The starting design was a nanobody (VHH) modelled against a META domain-containing protein from Aliiroseovarius sp. Residues are numbered sequentially along each chain, not by an antibody scheme.

Target: MKYSNNIVAVFFLPLALAACTPDESLTAFVPPGSTWTLIEMNGEPVRFDTTLTFPEPGRIEGQAVCNRYSAAQTAPYPWFDAEDFVATKMACDGLADEQAYFDTLASIAFSEVSGPSLALSGESGEELIFALQ

Starting nanobody: QVQLQESGGGLVQAGGSLRLSCAASGSTIGDYDMGWYRQAPGKEREFVATISIGGSTDYADSVKGRFTISRDNAKNTVYLQMNSLKPEDTAVYYCAVEKTNPKLNYVFPLYWGQGTQVTVSS

In silico complex, binder last:
């Protein structure tokens, strides 16, 4: 004669633990709320205004010559990969410089933060140098 | 080298319609994304509409639902149908050949036409 009182346990608790992921993106390696000004592109000093900011984990934003832009940047430091790019669509004087900046940004694969200096570089020698504002 | 010539601009009353044409020569537009931009007095030139090689379209929020971009590659021509025109649509309208950055999927103008004036009276 056997009698069994097996109770089915339901596992609904672990959902909260999956929401806490450490930020490994470049955002975690720059001062919170910092703004970075472009000073050099592909070995040449720039004469136009362009910024880069890190508003939250996995995101970049900025003001280029004519347009505001944003992208996803979830690659872990020291890697860099701008994805899901969006920008406003204004044409102003200096649009060619903005286009060169966006083309260079699209080629970036590496990042290096060193104090007030941020270097972004690509595998073919593309380079963006920013200074902390 | 591609050359672009806009036509179809003019004076129209608010609520009216105009159809702009952009005739291309020197190259086939079938190989390019194409766009319309406009410049009001004292303002920067702003995006209005784009149409990709494959026919996908995008519009500025201010013209969505009122303006339609289209292309006829056989005639080497791009069109902008403008309905329900408002005084704030008054501008010089420019056709442009566009370049896409494939990594960023971002579209920007490379070459401009001469422009055509659109004036919407109240």
């Amino acid at each position: 004669m056997k009698y069994s009182n097996n109770i089915v346990a339901v596992f609904f608790l672990p959902l909260a633990l999956a929401a806490c992921t450490p930020d490994e993106s470049l955002t975690a390696f720059v001062p919170p709320g910092s703004t970075w000004t472009l000073i050099e592109m592909n070995g040449e000093p720039v004469r136009f205004d362009t910024t880069l900011t890190f508003p939250e984990p996995g995101r970049i934003e900025g003001q280029a010559v004519c347009n505001r832009y944003s992208a996803a940047q979830t690659a872990p430091y020291p890697w860099f990969d701008a994805e899901d790019f969006v920008a406003t669509k204004m044409a102003c004087d200096g649009l060619a410089d903005e286009q060169a900046y966006f083309d260079t940004l699209a080629s970036i694969a590496f990042s290096e933060v060193s104090g007030p200096s941020l270097a972004l570089s690509g595998e073919s020698g593309e380079e963006l140098i920013f200074a902390l504002q | 080298q591609v050359q672009l010539q806009e036509s179809g601009g003019g004076l129209v009353q608010a609520g009216g319609s105009l159809r702009l044409s952009c005739a291309a020569s020197g190259s086939t537009i079938g190989d390019y994304d194409m766009g319309w931009y406009r410049q009001a007095p004292g303002k920067e030139r702003e995006f209005v509409a784009t149409i990709s090689i494959g026919g996908s379209t995008d519009y500025a929020d201010s013209v969505k639902g009122r303006f339609t971009i289209s292309r006829d590659n056989a005639k080497n021509t791009v069109y902008l149908q403008m309905n329900s025109l408002k005084p704030e649509d008054t501008a010089v309208y420019y056709c442009a050949v566009e370049k896409t950055n494939p990594k960023l999927n971002y579209v920007f103008p490379l070459y401009w036409g001469q422009g055509t004036q659109v004036t919407v009276s109240s």

The binder's framework lay along the target's loop from Lys89 to Cys92, with backbone hydrogen bonds from binder Arg45 and Phe47 to target Ala91 and Lys89. CDR3 covered the neighboring helix and the loop around target Phe85. Every structure and outcome here was computed rather than measured, and real binding may differ.

The first mutant was p.Leu104Met, where the CDR3 leucine had rested against target Phe85, Phe102 and Ala106. Relative to the starting design, predicted affinity was lowered. The complex could not be placed reliably. Methionine is also hydrophobic, but its flexible chain may have filled this patch less snugly.

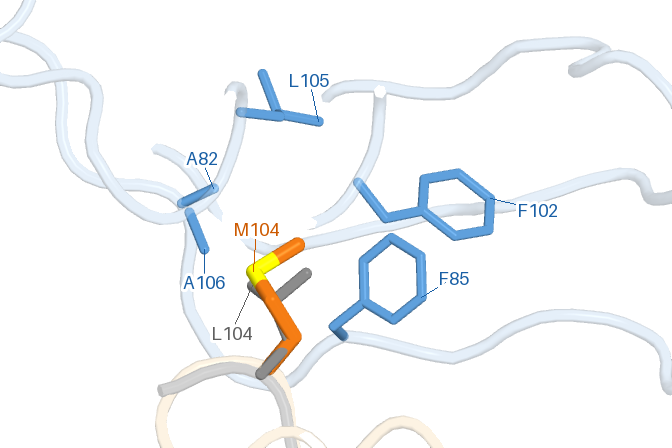
Binder p.Leu104Met near target Phe85, Phe102 and Ala106, with the old side chain gray, the new one orange and target residues blue. These views use one predicted model apiece and draw its polar contacts as dashes; only those that persist from model to model count as bonds in the text.

Binder Tyr106 lay against target Phe85, Ala87 and Phe102. Once p.Tyr106Ala was made, the modelled interaction was severely undermined. No dependable arrangement emerged, probably because a methyl group could not cover the surface the ring had buried.

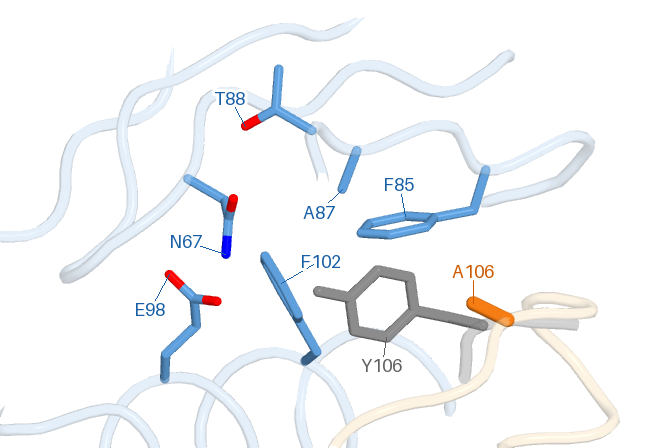
Binder p.Tyr106Ala near target Phe85, Ala87 and Phe102.

The mutant p.Asn101Tyr/p.Leu104Phe replaced the binder's hydrogen-bond partner for target Asp103 and its leucine on the phenylalanine patch. With both mutations, predicted binding went down sharply. The pose was uncertain, and either new ring, or the pair, could have been responsible.

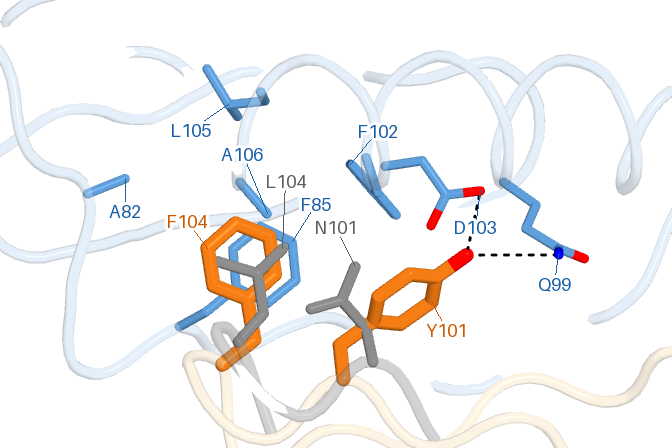
Binder p.Asn101Tyr/p.Leu104Phe near target Phe85, Phe102, Asp103 and Ala106.

In p.Leu104Phe/p.Phe108Met, the same leucine was replaced along with binder Phe108, which leaned on target Gln99. This mutant's predicted engagement intensified greatly, making it the best design so far. Binder Phe104 kept the leucine's contacts and added target Ala82 and Leu105, while Met108 still met Gln99. The broader ring plausibly filled the hydrophobic patch better, though neither mutation was isolated. The result also cast suspicion on Tyr101 in the previous mutant.

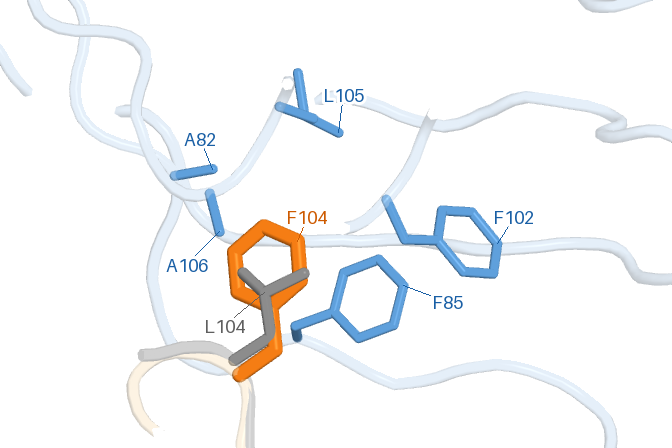
Binder p.Leu104Phe near target Ala82, Phe85, Phe102, Leu105 and Ala106.

With both mutations carried forward, p.Phe104Ile replaced the ring spanning target Ala82 to Ala106. Relative to the best design so far, computed affinity was much lower. Isoleucine reached target Phe85, Phe102 and Ala106 but missed Ala82 and Leu105, suggesting that shape and reach mattered as well as hydrophobicity.

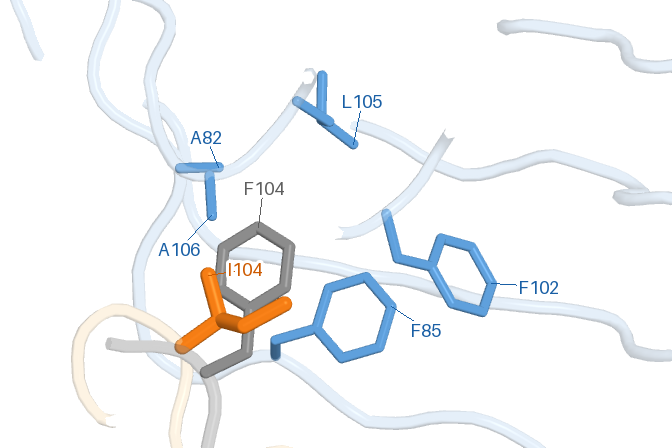
Binder p.Phe104Ile near target Ala82, Phe85, Phe102, Leu105 and Ala106.

Binder Lys103 formed a salt bridge with target Asp81, hydrogen-bonded to the Ala82 backbone and touched Ala106. After p.Lys103Tyr, the predicted interaction was badly weakened. The binder had no clear placement. Tyrosine lacks the positive charge that presumably suited both the carboxylate and the backbone carbonyl.

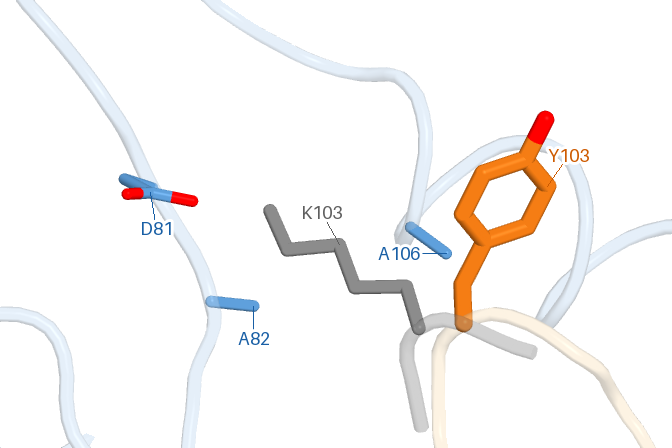
Binder p.Lys103Tyr near target Asp81, Ala82 and Ala106.

In CDR2, p.Asp58Asn removed the charge from a salt bridge with target Lys89. With this mutation, modelled binding fell steeply. The asparagine only grazed Lys89. Since the two side chains are nearly the same size, the lost charge was the likely cause.

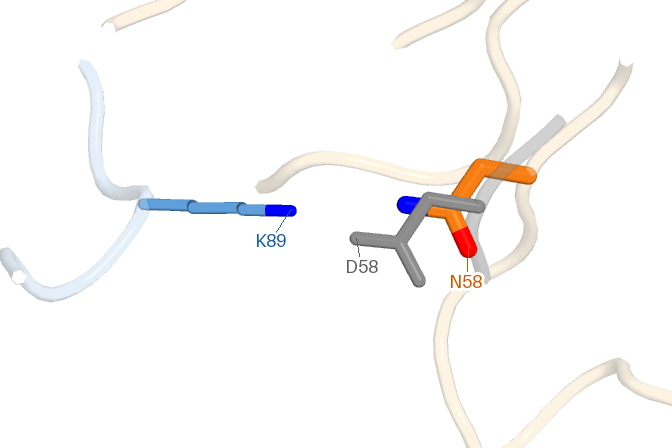
Binder p.Asp58Asn near target Lys89.

The mutant p.Phe104Gln/p.Tyr106Arg replaced both binder rings lying on target Phe85 and Phe102; the tyrosine by now also hydrogen-bonded to the target's Thr88 backbone. Predicted engagement faded markedly, and the binder adopted a different pose. Its Gln104 brushed target Trp79 and Asp81, while its Arg106 met target Val10, Phe12 and Trp79 and paired with Glu123. Two polar side chains were probably ill suited to the original hydrophobic site.

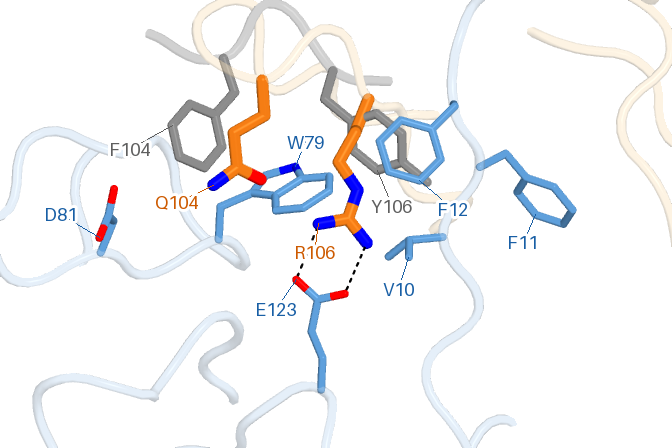
Binder p.Phe104Gln/p.Tyr106Arg near target Val10, Phe12, Trp79, Asp81 and Glu123, with the earlier binder overlaid on the mutant's pose.

Next came p.Asn101Pro/p.Leu110Ile, altering the binder asparagine bonded to target Asp103 and a leucine that skimmed target Gln99. Computed affinity was greatly lowered. Binder Pro101 scarcely reached Asp103, and Ile110 held no lasting contact. Proline may have distorted CDR3, but the two effects could not be separated.

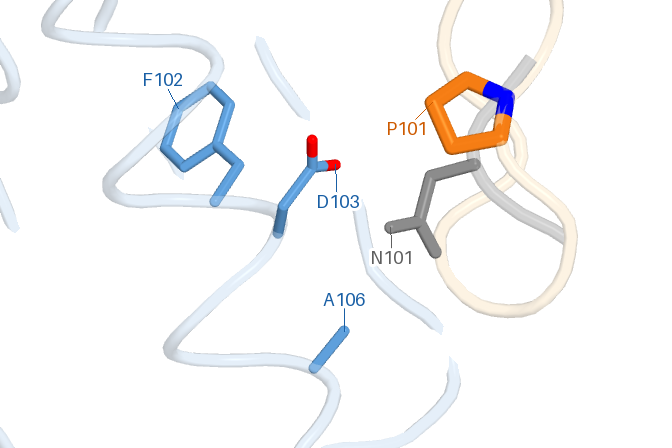
Binder p.Asn101Pro near target Phe102, Asp103 and Ala106.

The mutation p.Phe104Met again removed the binder ring lying among target Ala82, Phe85, Phe102, Leu105 and Ala106. Once it was made, the predicted interaction was heavily undermined. As with the earlier methionine here, the pose was unresolved, consistent with a preference for a broad, rigid side chain.

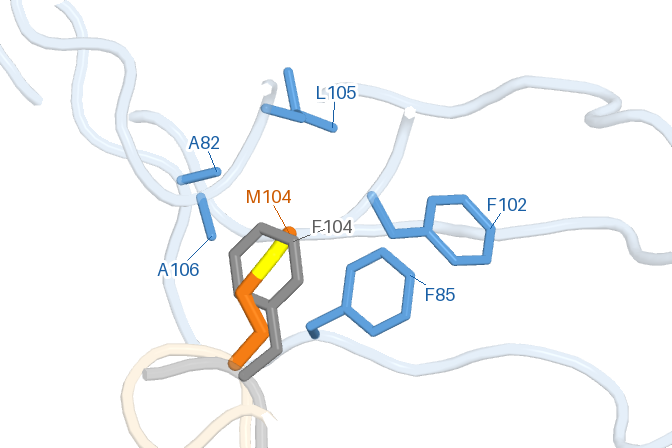
Binder p.Phe104Met near target Ala82, Phe85, Phe102, Leu105 and Ala106.

With p.Tyr106Pro, the binder gave up the side chain that covered target Phe85, Ala87 and Phe102 and bonded to the Thr88 backbone. Predicted binding went far down, and no trustworthy complex was obtained. Like alanine, proline offers neither an aromatic face nor a hydroxyl, which probably explained both results.

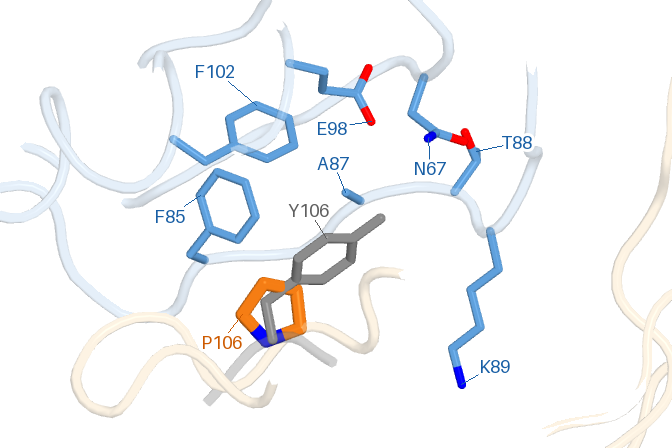
Binder p.Tyr106Pro near target Phe85, Ala87, Thr88 and Phe102.

The mutant p.Phe104Leu/p.Val107Ala restored leucine on the hydrophobic patch and shortened a binder valine that had no persistent target contact. Its modelled engagement faded. Leucine retained target Phe85, Phe102 and Ala106 but lost Ala82 and Leu105, and binder Ala107 made no regular contact. Because Met108 remained, this suggested that Phe104 had contributed to the earlier gain, although the alanine may also have carried a cost.

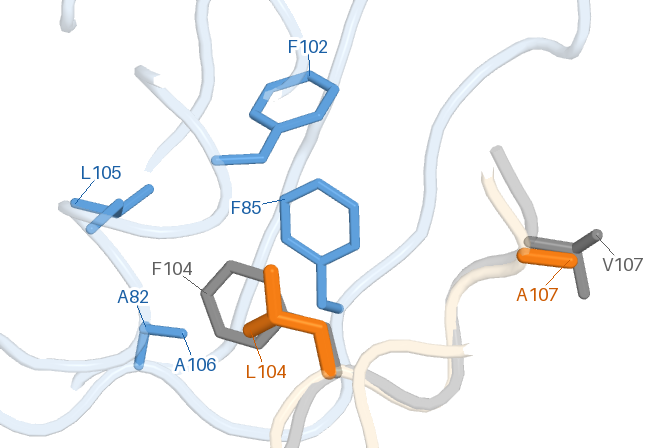
Binder p.Phe104Leu/p.Val107Ala near target Ala82, Phe85, Phe102, Leu105 and Ala106.

The mutation p.Lys99Asn changed a binder lysine that had paired with target Asp103 at the start but now touched it only lightly. Predicted affinity was lowered substantially, and the placement became unreliable. So faint a contact did not explain the loss, though a positive charge near Asp103 may still have mattered.

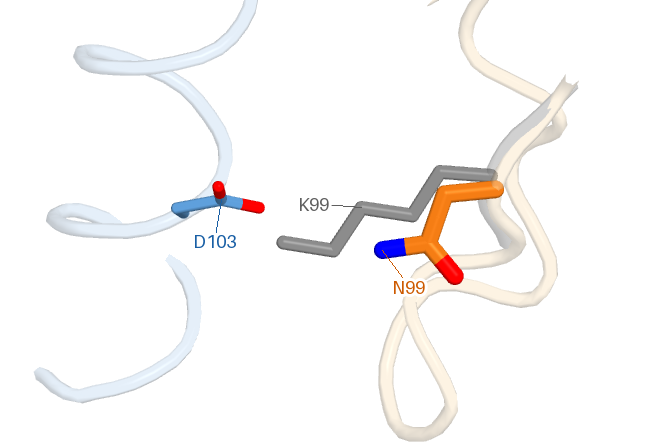
Binder p.Lys99Asn near target Asp103.

In p.Phe104Gly/p.Tyr106Arg, both binder rings on target Phe85 and Phe102 were again replaced. The computed interaction was deeply undermined, with no credible pose. Removing one side chain and making the other charged likely left the hydrophobic patch without a partner.

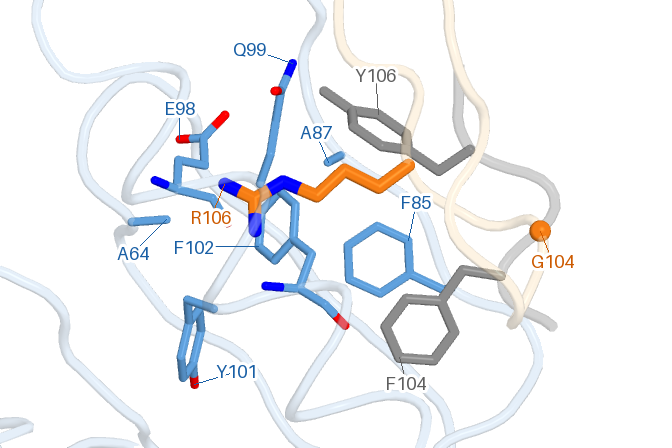
Binder p.Phe104Gly/p.Tyr106Arg overlaid on the earlier design's pose, near target Phe85, Ala87, Glu98 and Phe102.

The mutation p.Asn101Gln lengthened the binder amide that hydrogen-bonded to target Asp103. Predicted binding went up, and this became the best design so far. Glutamine rested against Asp103 without the hydrogen bond, so that bond was apparently dispensable. A longer, flexible polar chain may have fitted better, but the contacts did not establish why.

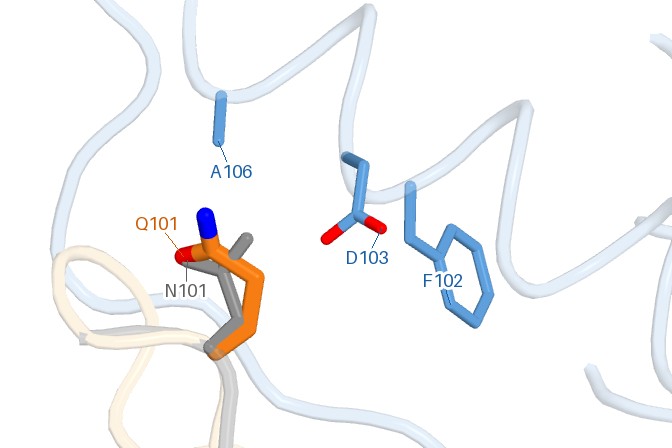
Binder p.Asn101Gln near target Phe102, Asp103 and Ala106.

On that background, p.Val107Pro replaced the binder valine that lacked a regular target contact. The mutant's predicted engagement intensified, and the mutation was kept. Proline made a new contact with target Lys89 and may also have stiffened CDR3 beside binder Tyr106.

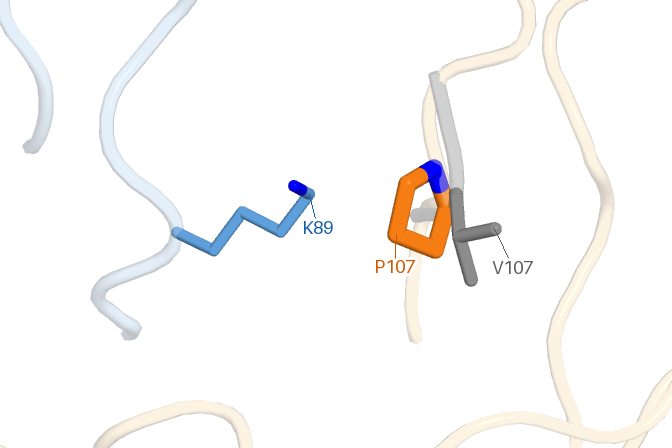
Binder p.Val107Pro near target Lys89.

The best design overall was therefore p.Asn101Gln/p.Leu104Phe/p.Val107Pro/p.Phe108Met, with a confidently modelled interface and predicted binding far better than at the start.

Final nanobody: QVQLQESGGGLVQAGGSLRLSCAASGSTIGDYDMGWYRQAPGKEREFVATISIGGSTDYADSVKGRFTISRDNAKNTVYLQMNSLKPEDTAVYYCAVEKTQPKFNYPMPLYWGQGTQVTVSS

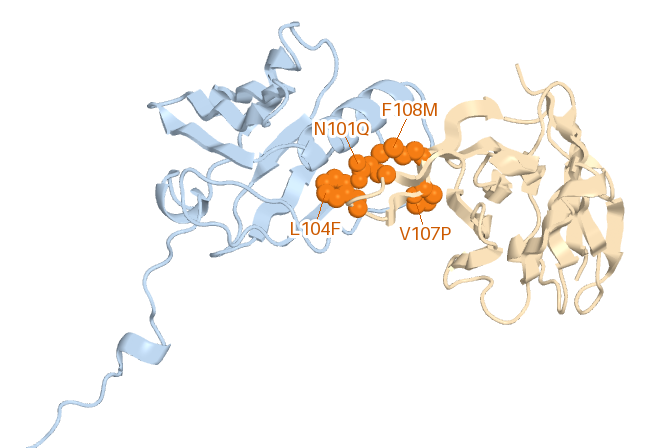
The whole final complex, with the target pale blue, the binder pale orange and side chains that differ from the start as orange spheres.

For this target, the predictions favored two aromatic side chains over its Phe85 and Phe102. Binder Phe104 extended to target Ala82 and Leu105. Binder Tyr106 hydrogen-bonded to the target's Thr88 backbone and, in the final model, to Asn67. Around this core, they favored binder Lys103 facing target Asp81 and binder Lys99 facing target Asp103. Binder Asp58 was preferred to asparagine, although its salt bridge to target Lys89 was not among the final contacts.

Glutamine suited binder position 101 and proline position 107, while methionine at 108 was compatible but never tested alone. The framework's backbone pairing with target Lys89 and Ala91 was present in both the starting and final designs, as were the contacts of binder Pro109 with target Leu95 and Gln99; these residues were not mutated. The predictions argued against aliphatic replacements for binder Phe104, small replacements for Tyr106, polar pairs at those two sites and removal of the charges at 58, 99 or 103. Tyrosine and proline at binder position 101 also looked unfavorable, though both were seen only in double mutants.